Changing a minibinder against ribosomal protein L18e

The target is archaeal 50S ribosomal protein L18e: MTKTNKEVLQMITNLKNMESKLISRVADEISRTGKKGREVNLTRLNRFTKENETIIVPGKVLGGGDIDHKITISALKFSRGALSKLEKSGSKIVPLYELMKEPVQGKKIRIIG

The starting binder is: HHHEEREELLRRLIREIIRLIRSAQRLFRKIRRRRENGEEVDPGDYERLFALLEAIAEKLDQAEALANQ

Predicted complex (target, then binder):
Amino acid sequence: MTKTNKEVLQMITNLKNMESKLISRVADEISRTGKKGREVNLTRLNRFTKENETIIVPGKVLGGGDIDHKITISALKFSRGALSKLEKSGSKIVPLYELMKEPVQGKKIRIIG
Amino acid sequence: HHHEEREELLRRLIREIIRLIRSAQRLFRKIRRRRENGEEVDPGDYERLFALLEAIAEKLDQAEALANQ
Repeated sequence: MTKTNKEVLQMITNLKNMESKLISRVADEISRTGKKGREVNLTRLNRFTKENETIIVPGKVLGGGDIDHKITISALKFSRGALSKLEKSGSKIVPLYELMKEPVQGKKIRIIG
Repeated sequence: HHHEEREELLRRLIREIIRLIRSAQRLFRKIRRRRENGEEVDPGDYERLFALLEAIAEKLDQAEALANQ
């Protein structure tokens, strides 16, 4: 009676696991170790981003330089100086999963690294 | 009768999810290869990958809801 339904539910579970593993691999790829990963300072962010852009840095954001506009940003790590200056500029620091769950309509996600 | 239509819709939805997962995997491998080679990755490819992942999650939710009804 419910044999077909049970098989479908098991398949859906398998597909959810596959997608979850893929998301994990994407997150790992975006994040790099400090020695091989991207280290991006605020001077670079200020130069290559515009106000209200959504940014992913696959690595660490360093506090060198300044940023004069607000962005929404996700990265693996932030230095203390970077956190302070980003907060001062009105920028939002968000985890990657929040960007994936609720993308801003009409906005594009930029990767800096 | 309605059960048969539900099963048909569900089967179709699952095929689409599998297709989208395969597309996302292909795109991810392309992105990874370029990063490993030290090449710049097209920002559009990241946008497309994230859009695929979101679509997969939405369709999985739909499939689960349909299967439980």

Every structure here, and every gain, loss or tie, is a computed estimate rather than a measurement.

The binder's leucine 49, in its second helix, rests on target Val26. What happens if it changes to tyrosine?

Result: The candidate is predicted to bind more weakly than the starting design, which remains the incumbent, or best so far. Tyr49 keeps the Val26 contact and hydrogen-bonds to the backbone of target Leu22, but binder Gln25 and Phe28 lose contact with Leu22. The larger ring probably crowds its neighbors.

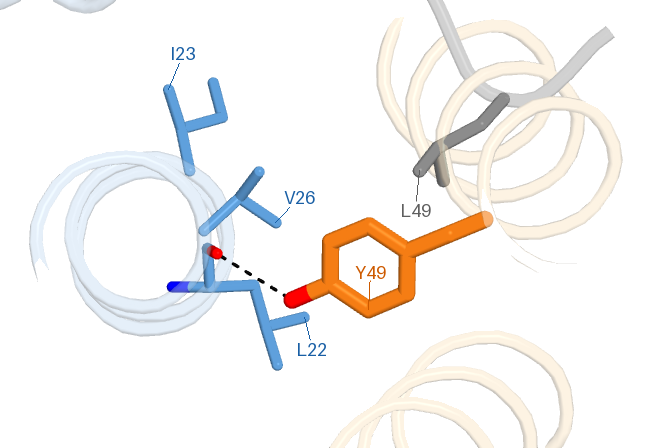
Leucine 49 to tyrosine near target Leu22, Ile23 and Val26, with the old side chain gray, the new one orange and target residues blue. These views use one predicted model apiece and draw its polar contacts as dashes; the text counts only contacts that most of the models share.

Proline 43, in the second helix, has no steady target contact. What does changing it to serine do?

Result: Predicted binding is about the same, and the incumbent stays. Ser43 only grazes target Ile111.

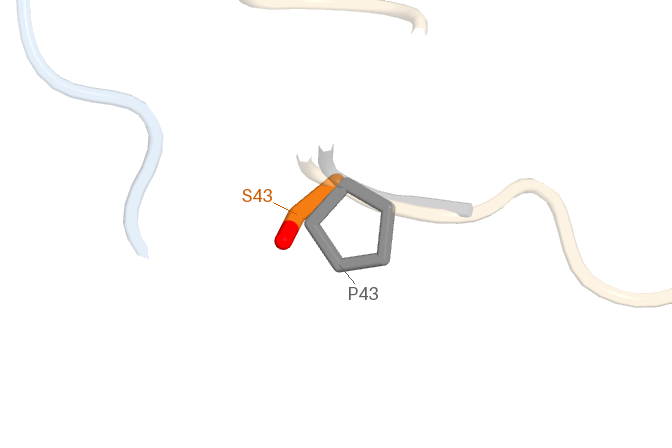
Proline 43 to serine, with no target residue close enough to draw.

Leucine 9, in the first helix, also lacks a lasting contact. How does leucine 9 to arginine fare?

Result: The change is computed to be neutral and is set aside. Arginine finds no regular partner either.

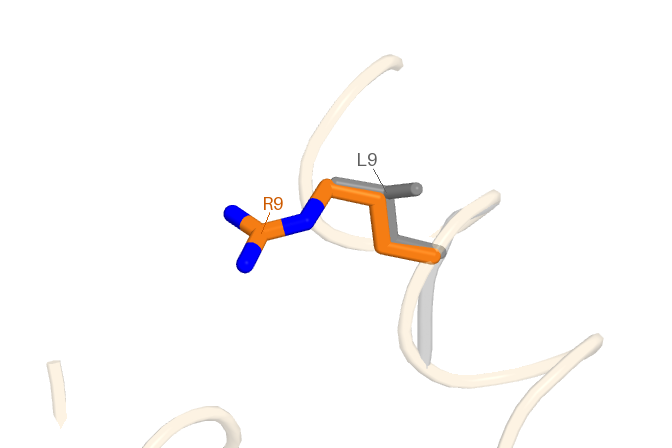
Leucine 9 to arginine, with no target residue in range.

Phenylalanine 50, in the second helix, lies against target Ile30, Ile56, Met100 and Ile111. What if it becomes tyrosine?

Result: The candidate is predicted to tie with the incumbent, which stands. Tyr50 retains target Ile30 and Ile111 and trades the other contacts for Pro58, apparently an even exchange.

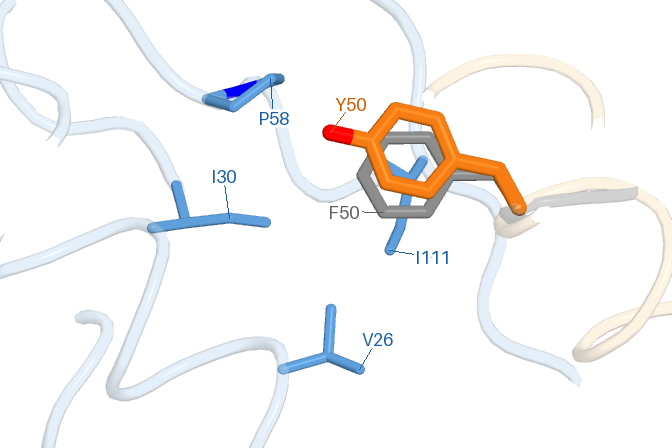
Phenylalanine 50 to tyrosine beside target Val26, Ile30, Pro58 and Ile111.

Arginine 35, in the first helix, forms a salt bridge with target Glu29 and hydrogen-bonds to its backbone. What follows from arginine 35 to isoleucine?

Result: The change is computed to be unfavorable and is dropped. Ile35 touches target Glu29 and Thr33, but a hydrocarbon side chain can replace neither polar interaction, which likely explains the loss.

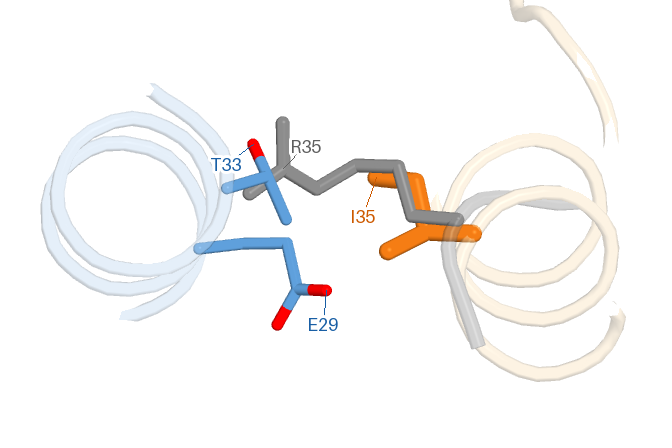
Arginine 35 to isoleucine beside target Glu29 and Thr33.

Glutamate 7, in the first helix, has no steady hold on the target. How does glutamate 7 to threonine compare?

Result: Predicted binding hardly moves, so glutamate stays. Thr7 likewise lacks a partner. Elsewhere, binder Arg32 nears the target's own Arg32, without evident cost.

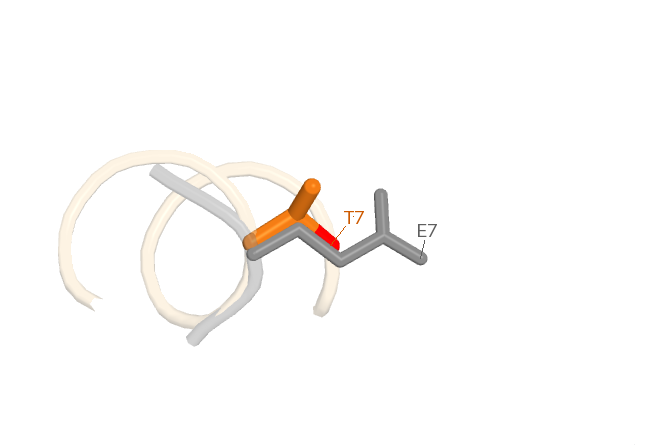
Glutamate 7 to threonine, with no target residue near enough to show.

Isoleucine 56, in the second helix, leans on target Glu19. What comes of changing it to glutamate?

Result: This candidate is predicted to bind more weakly and is discarded. Glu56 still touches Glu19, bringing negative charges together, and their repulsion is the likely cause.

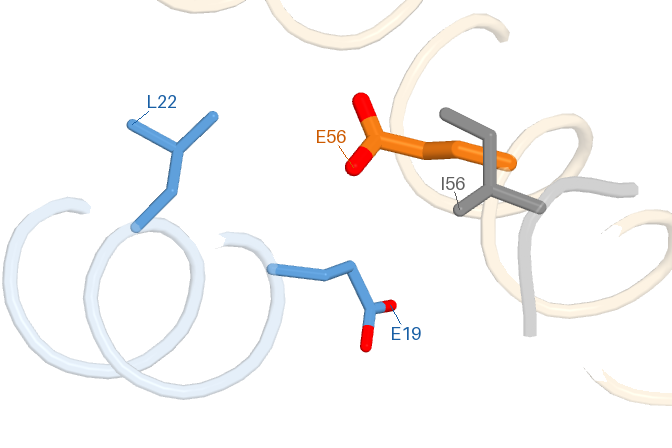
Isoleucine 56 to glutamate near target Glu19 and Leu22.

Isoleucine 21, in the first helix, brushes target Leu15, Met18 and Leu22. What about isoleucine 21 to phenylalanine?

Result: The computed effect is unfavorable, and isoleucine stays. Phe21 presses against those residues and target Glu19 too. The added contacts do not explain the loss, though the ring may be too bulky here.

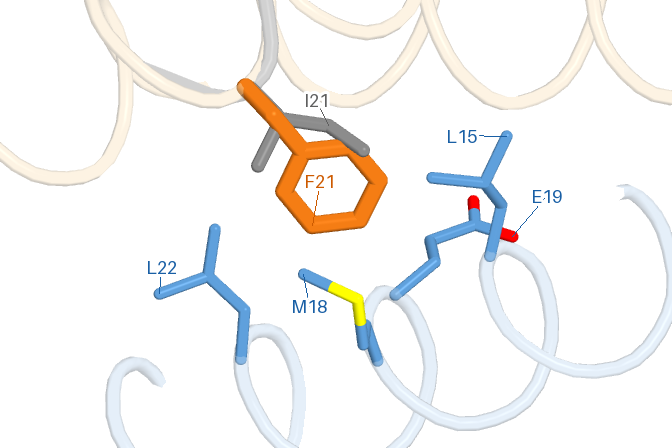
Isoleucine 21 to phenylalanine beside target Leu15, Met18, Glu19 and Leu22.

Leucine 53, in the second helix, sits against target Leu22 and Ile23. How does leucine 53 to tyrosine fare?

Result: Binding is predicted to be far weaker, and the incumbent holds. The candidate cannot be placed reliably on the target, so its contacts are uncertain. A large, polar-tipped ring may not fit this hydrophobic spot.

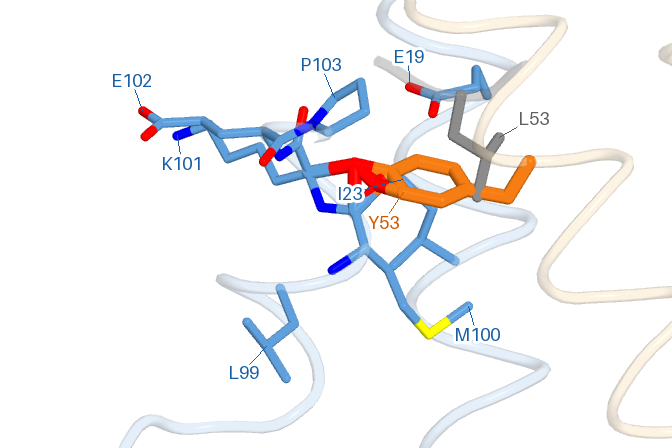
Leucine 53 to tyrosine, with target Glu19, Ile23 and Leu99 through Pro103 drawn.

Leucine 10, in the first helix, contacts target Val8. What if it changes to proline?

Result: The change is computed to be about neutral and is not kept. Pro10 only skims Val8. Proline usually disturbs helices, but this peripheral site may be forgiving.

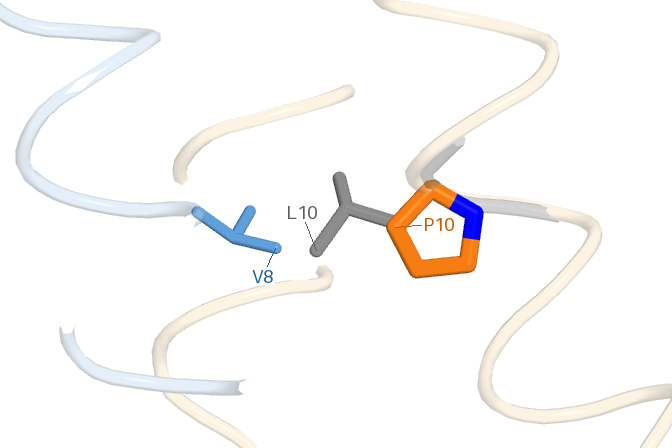
Leucine 10 to proline beside target Val8.

Phenylalanine 50 still meets target Ile30, Ile56, Met100 and Ile111. What does phenylalanine 50 to serine do?

Result: The candidate is predicted to bind more tightly and becomes the incumbent. Ser50 touches target Ile111 and hydrogen-bonds to its backbone. Binder Leu49 shifts from target Val26 to Ile111, binder Leu53 leaves target Ile23, and binder Arg35 reaches target Lys35. Since tyrosine brought no gain, a hydroxyl alone seems insufficient. Serine's small size probably lets the helix settle against this target strand.

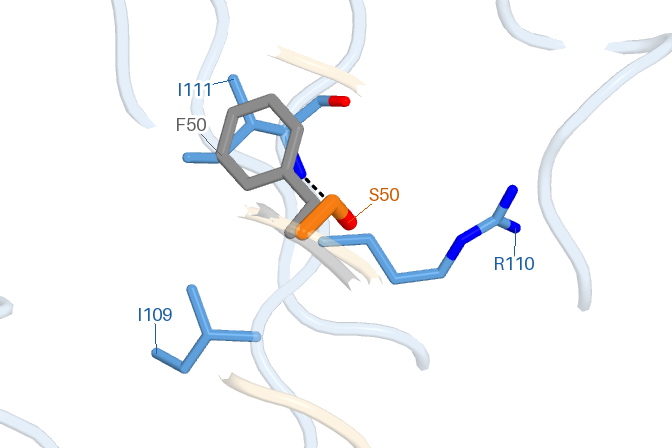
Phenylalanine 50 to serine beside target Ile109, Arg110 and Ile111.

In this incumbent, proline 43 lightly touches target Arg38. What does proline 43 to serine do now?

Result: It is computed to be favorable and is carried forward with Ser50. Ser43 merely grazes target Arg38 and Gly113, so the contacts offer little explanation. The same change was neutral earlier, suggesting that its value depends on the arrangement that came with Ser50.

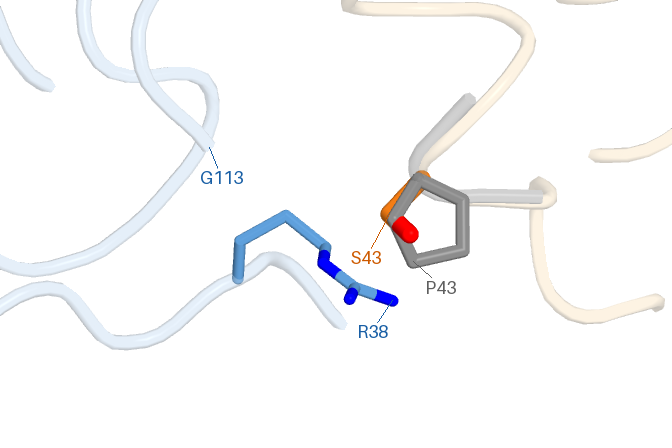
Proline 43 to serine near target Arg38 and Gly113.

Glutamate 40, in the loop between the helices, makes glancing contact with target Lys36. What happens with glutamate 40 to arginine?

Result: Much weaker binding is predicted, and glutamate stays. Arg40 lies near target Arg38, so the reversal probably introduces repulsion at a positive patch. Even a residue that scarcely touches the target can matter through its charge.

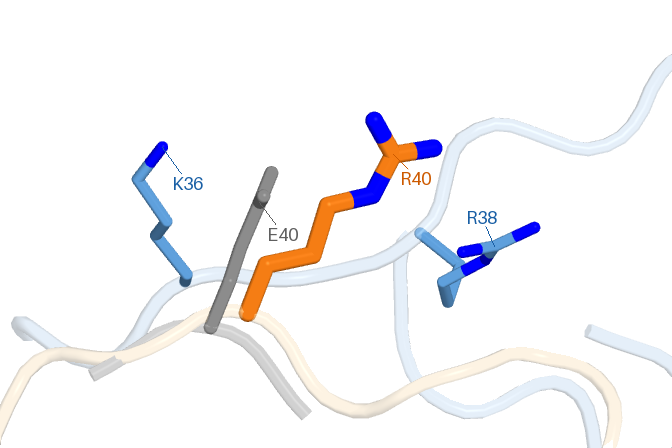
Glutamate 40 to arginine near target Lys36 and Arg38.

Isoleucine 14, in the first helix, rests on target Met11. How does isoleucine 14 to valine compare?

Result: Predicted binding is essentially unchanged, leaving the incumbent in place. Val14 brushes target Met11 and Leu15, and the slightly shorter hydrophobic side chain appears adequate.

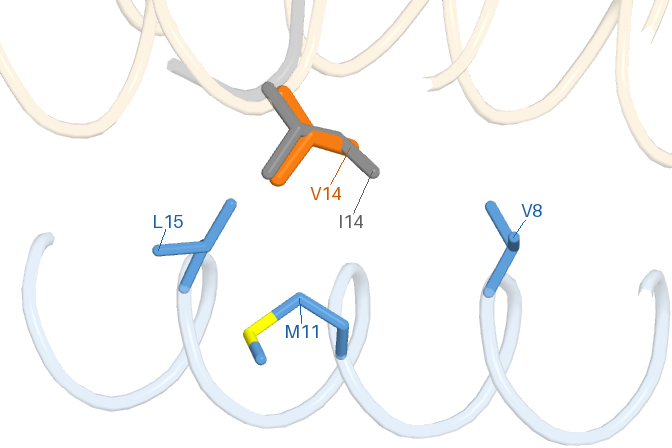
Isoleucine 14 to valine near target Val8, Met11 and Leu15.

Glutamate 47, in the second helix, just reaches target Arg44. What if it becomes leucine?

Result: The computed effect is neutral, and the change is not adopted. Leu47 has no steady contact, while binder Glu40 gains a salt bridge to target Arg38, perhaps offsetting any loss.

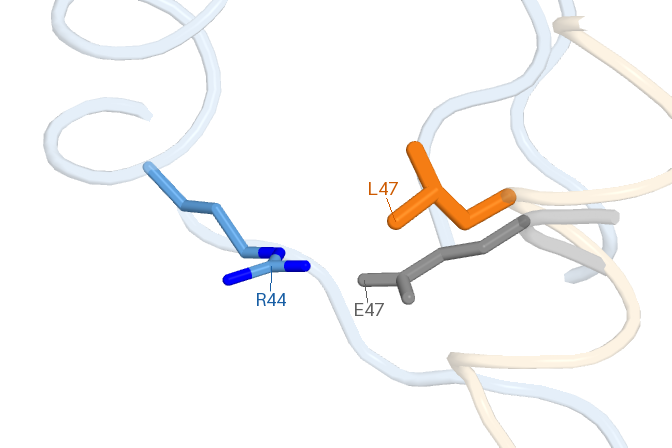
Glutamate 47 to leucine near target Arg44.

Tyrosine 46, in the second helix, now lies against target Arg38, Pro58 and Ile111. What follows from tyrosine 46 to tryptophan?

Result: Predicted to bind more tightly, this candidate takes over as incumbent, retaining Ser43 and Ser50. Trp46 keeps those contacts and adds target Ile30, while binder Glu54 gains contact with target Lys108. The broader ring probably covers more hydrophobic surface, including some that Phe50 once occupied.

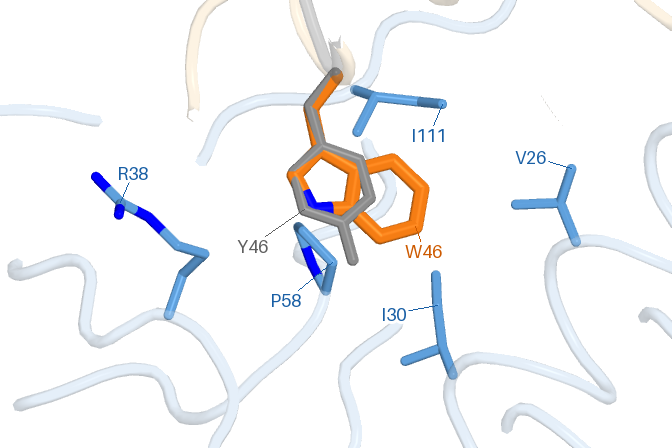
Tyrosine 46 to tryptophan among target Val26, Ile30, Arg38, Pro58 and Ile111.

Glutamate 54, in the second helix, touches target Lys108 and forms a salt bridge with target Arg110. How does glutamate 54 to lysine fare?

Result: The change is computed to be unfavorable, so the incumbent stands. Lys54 keeps no stable contact, probably because these positive neighbors attract an acid and repel a base.

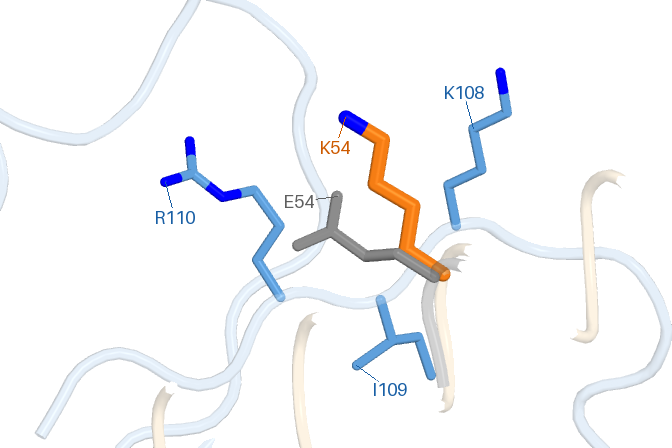
Glutamate 54 to lysine near target Lys108, Ile109 and Arg110.

Isoleucine 17, in the first helix, sits on target Leu15. What does isoleucine 17 to lysine do?

Result: The candidate is predicted to bind far more weakly and is dropped. Lys17 still touches Leu15, but binder Glu54 loses its contact and salt bridge with target Arg110. Placing a charge on hydrophobic surface is probably costly and may shift the whole binder.

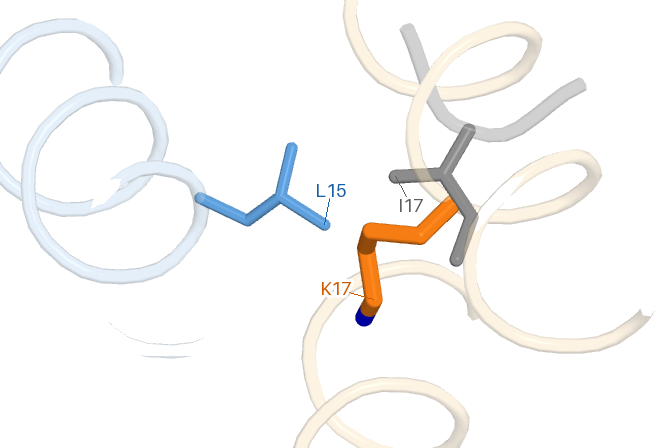
Isoleucine 17 to lysine beside target Leu15.

The best design combines proline 43 to serine, tyrosine 46 to tryptophan and phenylalanine 50 to serine. It is predicted to bind far more tightly than the starting design, with a confidently modelled interface.

Its sequence is: HHHEEREELLRRLIREIIRLIRSAQRLFRKIRRRRENGEEVDSGDWERLSALLEAIAEKLDQAEALANQ

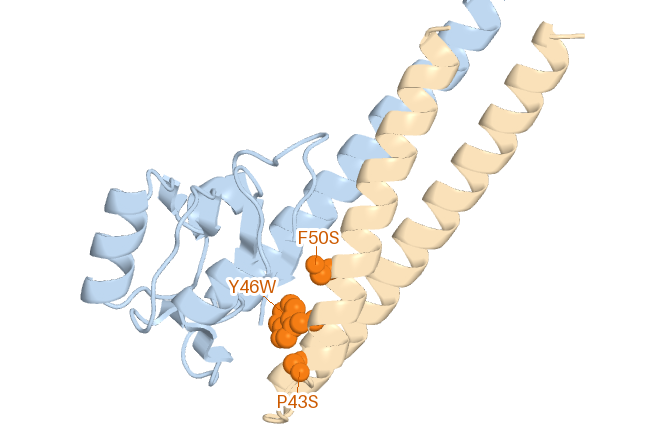
The final complex, with the target pale blue, the binder pale orange and the side chains that differ from the start as orange spheres.

The predictions favor a hydrophobic binder face along the target's helices. Binder Ile17, Ile21 and Leu60 meet target Leu15, and binder Phe28 covers target Leu22 and Val26. Around target Ile111, they favor a broad aromatic at binder position 46, a small hydrogen-bonding serine at 50 and leucines at 49 and 53. Serine at 43 is favored once Ser50 is present.

The predictions also favor complementary charges: binder Arg35 with target Glu29, binder Glu54 with target Arg110, and binder Glu40 near target Lys36 and Arg38. Binder Glu36, Glu58 and Glu64 form further modelled salt bridges, though their value is untested. Binder positions 7, 9, 10, 14 and 47 tolerate the changes tried. The predictions argue against aromatic rings at 21, 49 and 53, positive charge at 17, 40 and 54, negative charge at 56, and a hydrophobic replacement for Arg35.